# Fitting an antibody to a helical site on a TetR regulator

A glutamate, met by two antibody arginines, is the most distinctive residue of this site. The target is a TetR family transcriptional regulator from Pseudomonas, possibly just one domain of it, and the binder is an antibody Fv.

Target sequence: MAFDRTQQLEQALLAVIAAATKMGVSSDALCAEAVGGLMADRNWQWSLSEHKHGAADEIEEALTKYLLAGVAKSPPTYRESPLL

Starting design: VH: EVQLQESGPSLVKPSQTLSLTCSVTGDSVTSGRYSWIRKFPGNKLEYMGYILDDGEIAYHPSLKSRISITRDTSKNQYYLQLNSVTTEDTATYYCARWSRNYWGQGTSVTVSS VL: DIVLTQSPATLSVTPGDSVSLSCRASQSMLGFLHWYQQKSHESPRLLIKYLSSRMSGIPSRFSGSGSGTDFTLSINSVETEDFGMYFCQQSLGVLRTFGGGTKLEIK

The predicted pose of the binder on its target:
């Protein structure tokens, strides 16, 4: 159950990154803005200081997965990205 | 709680394949990104490559023709193979889990005839 | 290819001095830049993630700053245990890279 929720949250994050890119927002800029918001000011009222490193790491890992899947448009890679 | 430990030969002859194992305890090799990093005698670090939780792999371009990173989830281990080694591959090799800052203690590998 | 250039290569100081270590990137890092310390015969230790966020247990005399392509690790009042190698590392793209390192040594 908790493992399924973790996978669902990761897929949701990847889908948001992919959708933003389709809308013309750079995935790098999107994730950088999100990490910056977590690290500074807490401009978002729901953001908790104790989760900022963990949340930033999840964003960095998702961005890495997203970019690695995009690089795979050349010769086939080890695994296909689940993003359409 | 999480421990990473490198194992393998400390001496390899030129043109042979260097094979290293990272044994992971306290965490799953499928729970995040696991990496191989090496430090050369001149105190330079090279990020050799990594394997993601879903099995996707990335390699440093200078090594791409010679490197292989694989894993065995049943043993909770991941591996480095570096083919056709030369004396320039002499280094201390580390396995690491980047986001959690877990590192093995490193294993020194000398490539000499 | 993202290149990280660290300067100076060696910095000789007396304990109590305050120092700044430079890392310059070949392109904007967008905040995906981290700092490591490595002492002789030890594994690297992560000091600072995401420009300026100190890891748990890192003394407050360490601070990171910068933006765009220019980044700085500052050590206010260097202590004897601070001598060793310092590396910046980027995590923006698919390929991770380290800077060439700065050796902090006793004068």
């Amino acid at each position: 159950m908790a493992f399924d929720r973790t996978q669902q949250l990761e897929q949701a994050l990847l889908a948001v990154i992919a959708a933003a890119t389709k809308m013309g927002v750079s995935s790098d800029a999107l994730c950088a803005e999100a990490v910056g918001g977590l690290m500074a000011d807490r401009n978002w009222q729901w953001s908790l200081s104790e989760h900022k490193h963990g949340a930033a790491d999840e964003i960095e890992e998702a961005l890495t997965k997203y970019l690695l899947a995009g690089v795979a448009k050349s010769p086939p890679t080890y695994r296909e990205s689940p993003l359409l | 709680e999480v421990q990473l430990q490198e194992s393998g030969p400390s001496l390899v002859k030129p043109s042979q394949t260097l094979s290293l194992t990272c044994s992971v305890t306290g965490d799953s090799v499928t729970s995040g990104r696991y990496s191989w990093i090496r430090k050369f005698p001149g105190n330079k670090l090279e990020y050799m490559g990594y394997i993601l939780d879903d099995g996707e792999i990335a390699y440093h371009p200078s090594l791409k023709s010679r490197i292989s990173i694989t894993r065995d989830t049943s043993k909770n281990q991941y591996y480095l193979q570096l083919n056709s080694v030369t004396t320039e591959d002499t280094a201390t090799y580390y396995c690491a889990r980047w986001s959690r800052n877990y590192w093995g203690q490193g294993t020194s590998v000398t490539v000499s005839s | 290819d993202i290149v990280l250039t660290q300067s100076p290569a060696t910095l000789s100081v007396t304990p109590g001095d305050s120092v700044s270590l430079s890392c310059r990137a070949s392109q904007s890092m967008l905040g995906f830049l981290h700092w490591y310390q490595q002492k002789s015969h030890e594994s690297p230790r992560l000091l600072i993630k995401y420009l300026s966020s100190r890891m748990s247990g890192i003394p407050s005399r360490f601070s990171g700053s910068g933006s765009g392509t220019d980044f700085t690790l500052s050590i206010n009042s260097v202590e004897t245990e601070d001598f060793g190698m310092y590396f910046c590392q980027q995590s923006l793209g698919v390929l991770r890279t380290f800077g060439g390192g700065t050796k902090l040594e006793i004068k």

Every structure and outcome here comes from prediction, and no binding has been measured.

H: and L: mark the binder's heavy and light chains, each numbered sequentially, and unprefixed residues are the target's. The glutamate is Glu60, and its partners are H:Arg33 and L:Arg96. Each mutant is compared with the parent sequence, the best design so far, which changes only when a mutant outranks it.

## 1. L:Ser53 and L:Arg54

Problem: What comes of swapping L:serine 53 to glutamate and L:arginine 54 to phenylalanine?

Solution: The mutant ranks lower. The glutamate keeps serine's hydrogen bond and packing with His53, adding a salt bridge to Lys52 and contact with Met39. L:54 only grazes His53 either way. These contacts do not explain the drop.

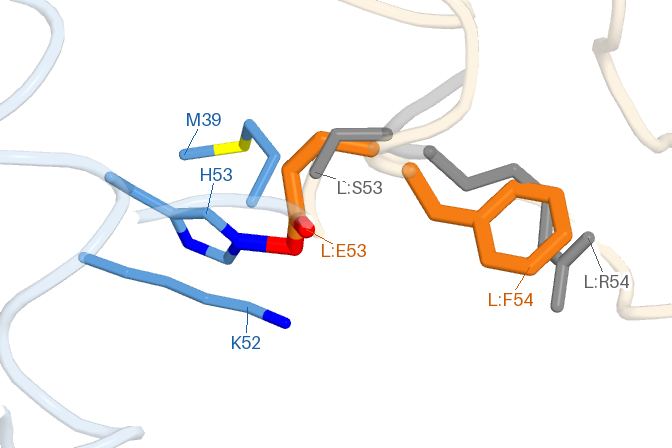
L:serine 53 to glutamate and L:arginine 54 to phenylalanine near Met39, Lys52 and His53, with old side chains gray, new ones orange and target residues blue. Dashes in these pictures mark polar contacts in a single prediction; the description keeps to bonds found in a majority of the models.

## 2. H:Tyr50 and H:Glu56

Problem: How do H:tyrosine 50 to glutamate and H:glutamate 56 to valine fare?

Solution: The pair is predicted to weaken binding. Tyrosine rests against Thr64, whereas glutamate finds no steady partner, so a charge may be a poor substitute for the ring. H:56 still just brushes Leu68.

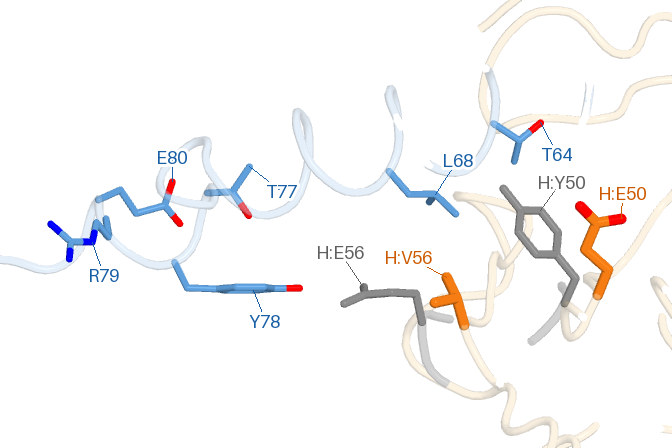
H:tyrosine 50 to glutamate and H:glutamate 56 to valine, with Thr64 and Leu68.

## 3. L:Leu30

Problem: What does L:leucine 30 to histidine do?

Solution: The ranking is about the same. Histidine lies against Asp28 and Ala32 as leucine does, suggesting that this spot tolerates a polar ring. Elsewhere, H:Asp54 gains a salt bridge to Lys65.

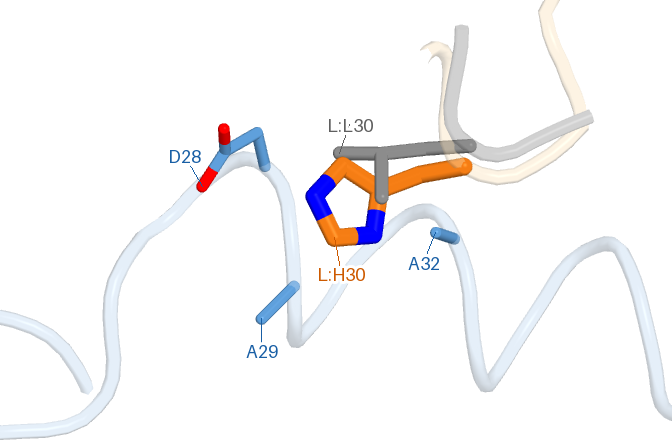
L:leucine 30 to histidine beside Asp28, Ala29 and Ala32.

## 4. L:Tyr50, L:Met55 and L:Val94

Problem: What follows L:tyrosine 50 to methionine, L:methionine 55 to glycine and L:valine 94 to isoleucine?

Solution: This is a far poorer predicted binder. Methionine keeps tyrosine's packing on Val35 and Glu60 but loses Met39, Ala56 and the hydrogen bonds to Asp57 and the Ala56 backbone. Both arginine bridges to Glu60 break. Glycine gives up a faint His53 contact, while isoleucine adds Val71. Losing the tyrosine is the likeliest cause.

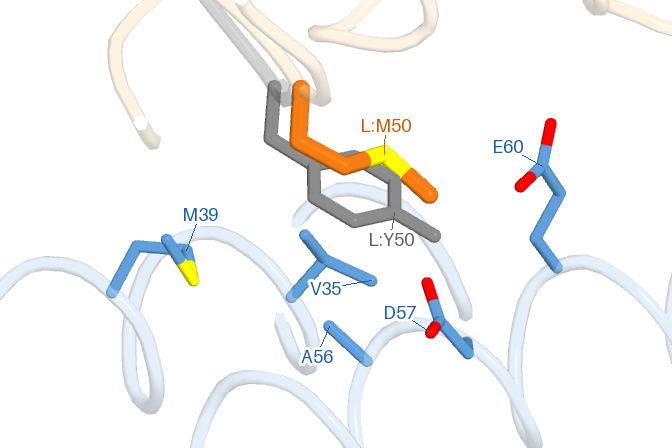
L:tyrosine 50 to methionine among Val35, Met39, Ala56, Asp57 and Glu60.

## 5. H:Tyr50 and L:Tyr50

Problem: What about H:tyrosine 50 to isoleucine with L:tyrosine 50 to glutamine?

Solution: The mutant ranks far lower. Isoleucine loses Thr64. Glutamine touches Val35 and hydrogen-bonds to Glu60 but covers much less surface than the ring. The binder shifts, and H:Arg33 leaves Glu60 for Glu10 and Glu61.

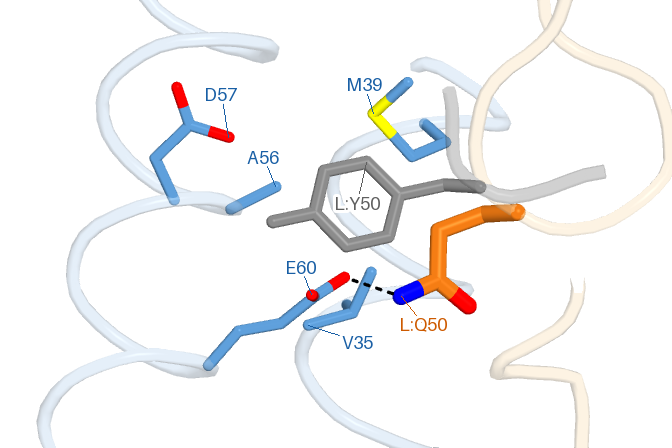
L:tyrosine 50 to glutamine near Val35, Asp57 and Glu60.

## 6. H:Asp54

Problem: What is the effect of H:aspartate 54 to asparagine?

Solution: Predicted binding is essentially unchanged. Both side chains only skim Lys65, so this charge seems dispensable. Elsewhere, L:Ser53 picks up Met39.

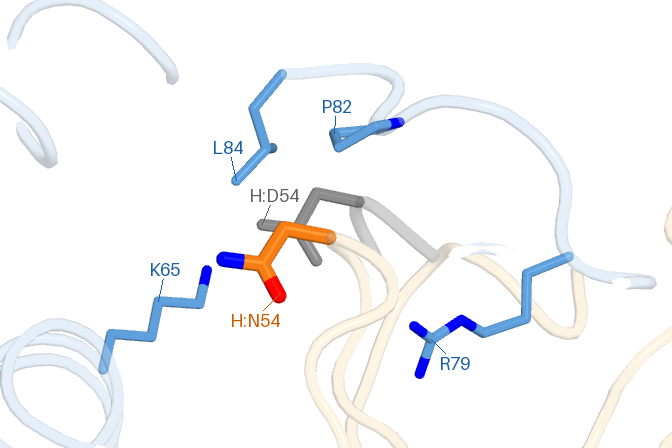
H:aspartate 54 to asparagine near Lys65.

## 7. H:Asp54, L:Tyr50 and L:Val94

Problem: How do H:aspartate 54 to glutamate, L:tyrosine 50 to phenylalanine and L:valine 94 to glycine combine?

Solution: They are computed to be strongly unfavorable. Phenylalanine keeps most of the ring's packing but loses Met39 and both hydrogen bonds. Glycine abandons valine's hydrophobic packing on Leu67 and Leu68, and glutamate makes no lasting contact. Both light-chain losses probably contribute.

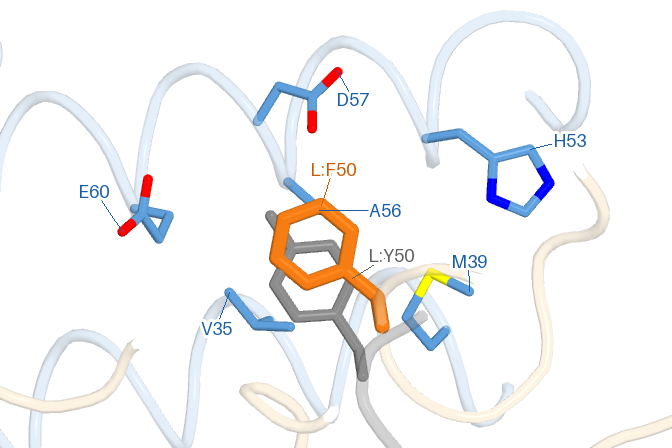
L:tyrosine 50 to phenylalanine near Val35, Met39, Ala56, Asp57 and Glu60.

## 8. H:Tyr50, H:Asp53 and L:Ser91

Problem: Where do H:tyrosine 50 to leucine, H:aspartate 53 to glutamate and L:serine 91 to proline lead?

Solution: They give a poorer predicted binder. Aspartate sits near Glu10 but pairs with Lys65, while the longer glutamate loses that bridge and approaches the like charge of Glu61. Leucine hardly reaches Thr64, and proline still meets Glu60. The pose moves and H:Arg33 loses its Glu60 bridge, with no single swap clearly responsible.

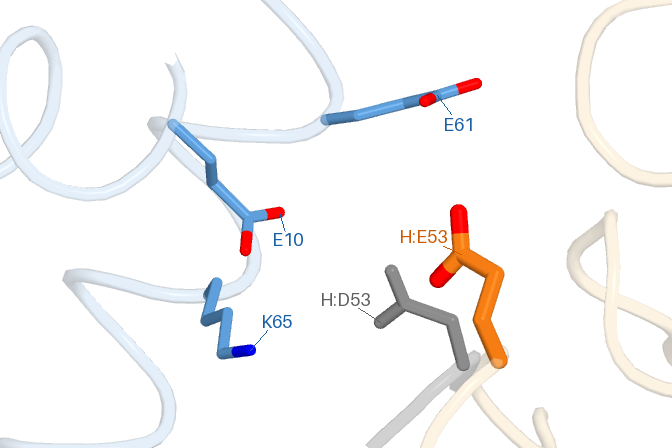
H:aspartate 53 to glutamate among Glu10, Glu61 and Lys65.

## 9. L:Phe32, L:Tyr50 and L:Ser91

Problem: What results from L:phenylalanine 32 to tyrosine, L:tyrosine 50 to phenylalanine and L:serine 91 to tryptophan?

Solution: The mutant ranks far lower, and its placement is too uncertain to read contacts from. All three original residues touch Glu60, so added bulk may crowd the center of the site.

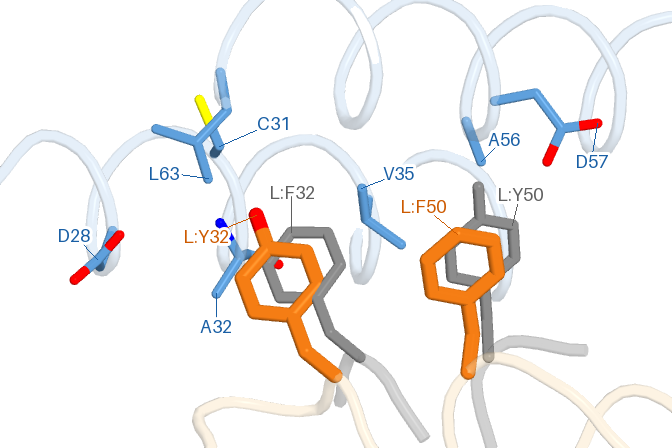
L:phenylalanine 32 to tyrosine and L:tyrosine 50 to phenylalanine, with Cys31, Val35, Asp57 and Leu63.

## 10. L:Gly31

Problem: What does L:glycine 31 to asparagine do?

Solution: It is predicted to strengthen binding, and this mutant becomes the parent sequence. Glycine has no steady contact, whereas asparagine packs against Ala32 and hydrogen-bonds to its backbone. Alanine's small side chain probably leaves that backbone within reach of an amide. The gain comes despite L:Phe32 losing Val35.

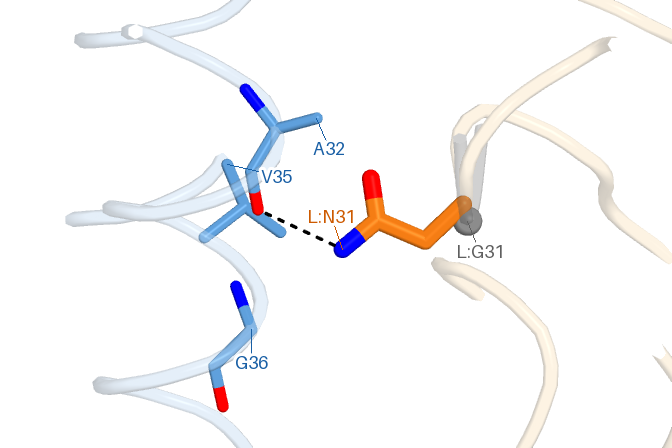
L:glycine 31 to asparagine beside Ala32, Val35 and Gly36.

## 11. H:Leu52, H:Ser99 and L:Leu92

Problem: How do H:leucine 52 to proline, H:serine 99 to proline and L:leucine 92 to tyrosine fare?

Solution: The result is a much poorer predicted binder, with no reliable placement. In the parent sequence, H:Leu52 lies against Lys65 and Leu68, H:Ser99 against Asp57, and L:Leu92 against Asp28. Proline restricts the backbone, so two loops may be distorted.

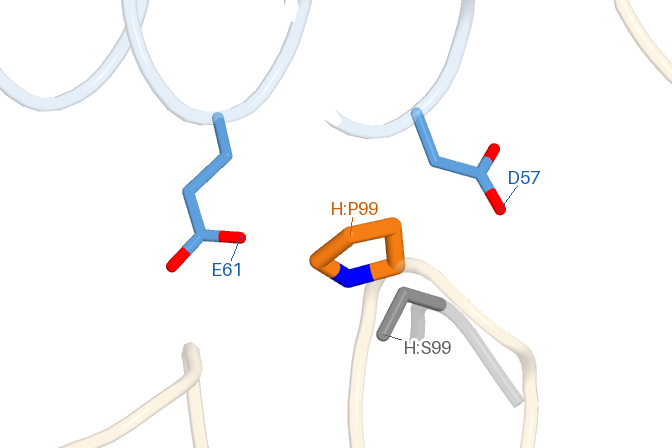
H:serine 99 to proline, with Asp57 and Glu61.

## 12. H:Glu56, H:Ile57 and L:Leu30

Problem: What follows H:glutamate 56 to glutamine, H:isoleucine 57 to leucine and L:leucine 30 to phenylalanine?

Solution: The mutant ranks higher, and all three swaps are carried forward. Neutral glutamine settles onto Leu68, which glutamate only grazes, while H:57 stays marginal. Phenylalanine adds Ala29 to Asp28 and Ala32, plausibly because small alanines leave room for a broad, nonpolar ring. L:Asn31 and L:Phe32 both gain Val35. The credit cannot be divided among the swaps.

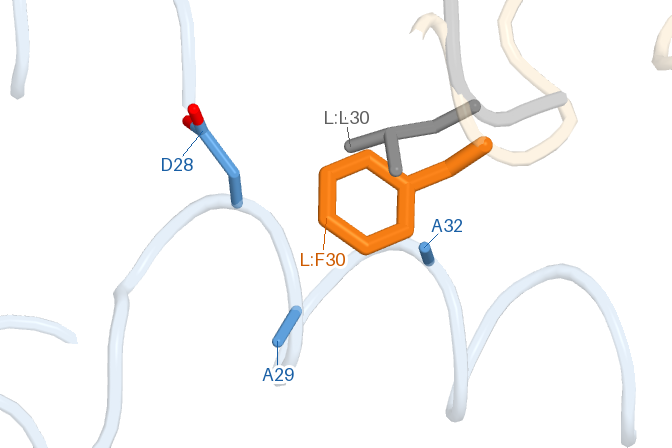
L:leucine 30 to phenylalanine against Asp28, Ala29 and Ala32.

## 13. H:Tyr50 and H:Leu57

Problem: What about H:tyrosine 50 to glutamate with H:leucine 57 to tyrosine?

Solution: The pair is computed to be unfavorable. As in mutant 2, glutamate loses the Thr64 contact, making it the likelier culprit. The new tyrosine reaches Leu68 no better than leucine does.

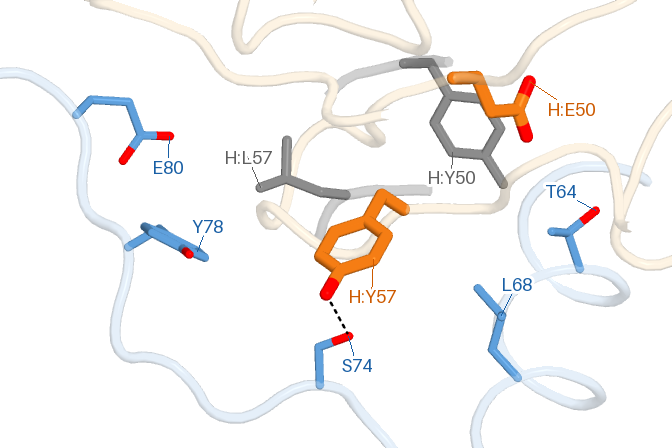
H:tyrosine 50 to glutamate and H:leucine 57 to tyrosine, with Thr64 and Leu68.

## 14. L:Ser91

Problem: What comes of L:serine 91 to asparagine?

Solution: The mutant ranks about level with the parent sequence. Asparagine takes over serine's contact with Glu60, while L:Tyr50 loses its own. A modestly larger polar residue seems tolerated.

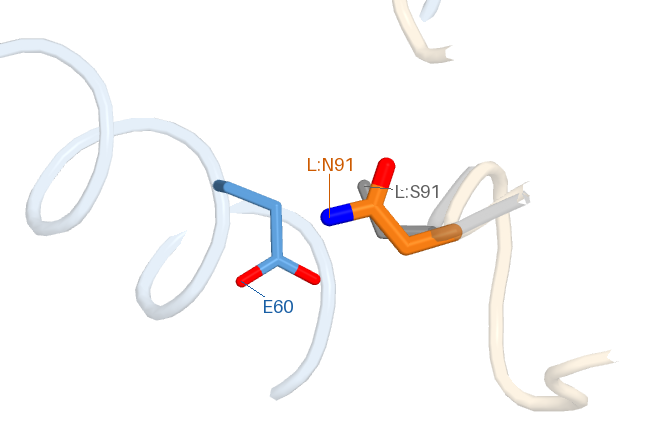
L:serine 91 to asparagine beside Glu60.

## 15. H:Asp53 and L:Phe32

Problem: How do H:aspartate 53 to tyrosine and L:phenylalanine 32 to valine combine?

Solution: They are predicted to weaken binding greatly. Tyrosine trades the Lys65 salt bridge for packing on Lys65 and hydrogen bonds to it and Glu10. Phenylalanine spans Cys31, Ala32, Val35, Glu60 and Leu63, while valine only brushes Ala32 and Glu60. Emptying this largely hydrophobic patch is probably the main cost.

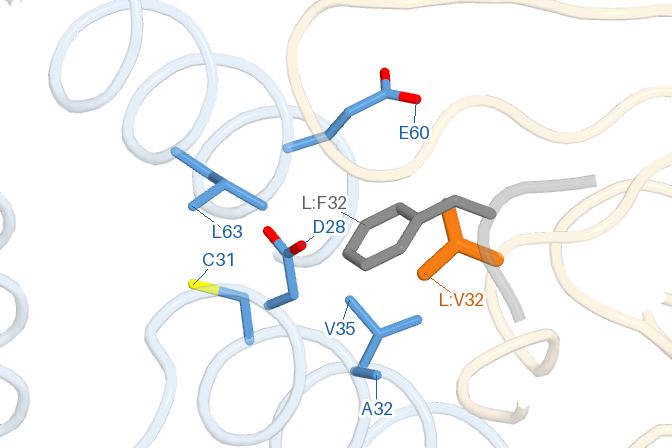
L:phenylalanine 32 to valine among Cys31, Ala32, Val35, Glu60 and Leu63.

## 16. L:Val94 and L:Thr97

Problem: What results from L:valine 94 to isoleucine and L:threonine 97 to tyrosine?

Solution: This better predicted binder becomes the parent sequence. Isoleucine's extra carbon extends the hydrophobic contact from Leu67 and Leu68 to Val71, as in mutant 4, where other swaps may mask a benefit. L:97 has no steady target contact either way, though it could act indirectly. H:Trp98 gains a hydrogen bond to Glu60 and L:Tyr50 one to the Asp57 backbone, while H:Tyr50 loosens from Thr64.

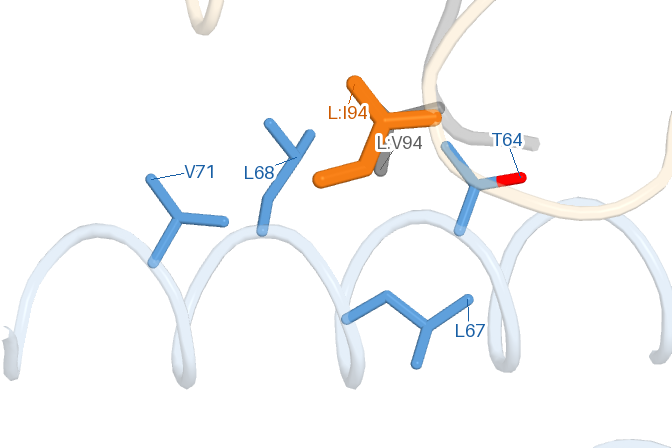
L:valine 94 to isoleucine near Leu67, Leu68 and Val71.

## 17. H:Tyr50, H:Leu57 and L:Ile94

Problem: Where do H:tyrosine 50 to asparagine, H:leucine 57 to isoleucine and L:isoleucine 94 to arginine lead?

Solution: The mutant ranks lower. Arginine keeps Leu68 but loses Leu67 and Val71, suggesting that a charge suits this nonpolar patch poorly. Both heavy-chain positions lose their faint contacts, and H:Arg33 switches from Glu60 to Glu61.

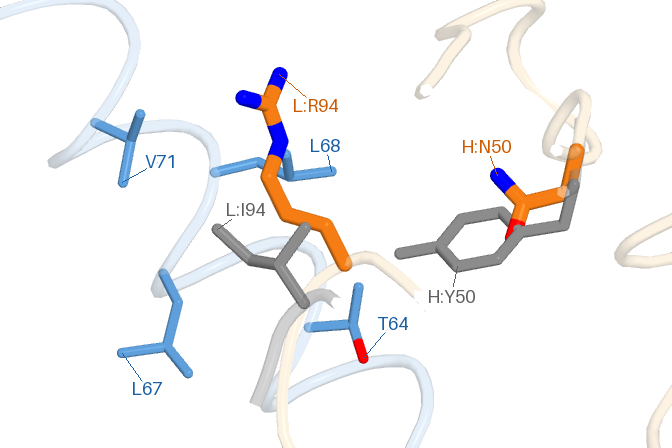
L:isoleucine 94 to arginine and H:tyrosine 50 to asparagine, with Thr64, Leu67, Leu68 and Val71.

## What this target wants

Mutant 16 is the best design, ranking far above the start with a confidently predicted interface. It carries H:Gln56, H:Leu57, L:Phe30, L:Asn31, L:Ile94 and L:Tyr97.

Final design: VH: EVQLQESGPSLVKPSQTLSLTCSVTGDSVTSGRYSWIRKFPGNKLEYMGYILDDGQLAYHPSLKSRISITRDTSKNQYYLQLNSVTTEDTATYYCARWSRNYWGQGTSVTVSS VL: DIVLTQSPATLSVTPGDSVSLSCRASQSMFNFLHWYQQKSHESPRLLIKYLSSRMSGIPSRFSGSGSGTDFTLSINSVETEDFGMYFCQQSLGILRYFGGGTKLEIK

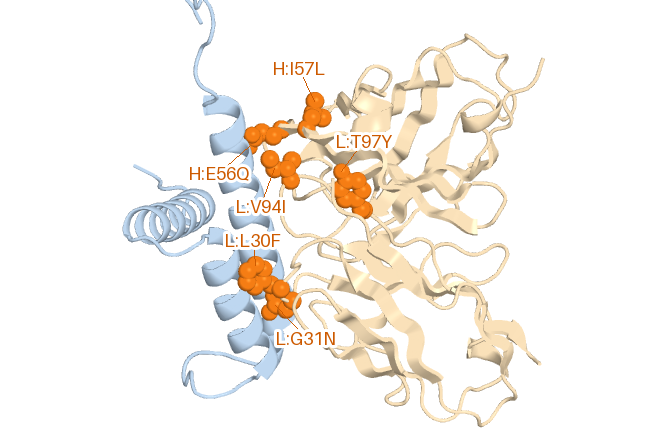
The final complex, target pale blue and binder pale orange, with side chains that differ from the start as orange spheres.

The predictions favor keeping H:Arg33 and L:Arg96 paired with Glu60, L:Phe32 over Cys31, Val35 and Leu63, and L:Tyr50 with its ring on Val35 and Met39 and its hydrogen bonds to Ala56 and Asp57. The final design also retains salt bridges from L:Lys49 to Asp57 and H:Asp53 to Lys65.

Around that core, they favor an amide at L:31 for the Ala32 backbone, the only improvement traced to a single swap. Phenylalanine at L:30, glutamine at H:56 and isoleucine at L:94 add packing in higher-ranked combinations.

They disfavor replacing either Tyr50, shrinking L:Phe32, putting glycine or arginine at L:94, and introducing loop prolines, although each appears only alongside other swaps. Every mutant in which H:Arg33 loses its bridge to Glu60 ranks lower, whatever contacts it gains.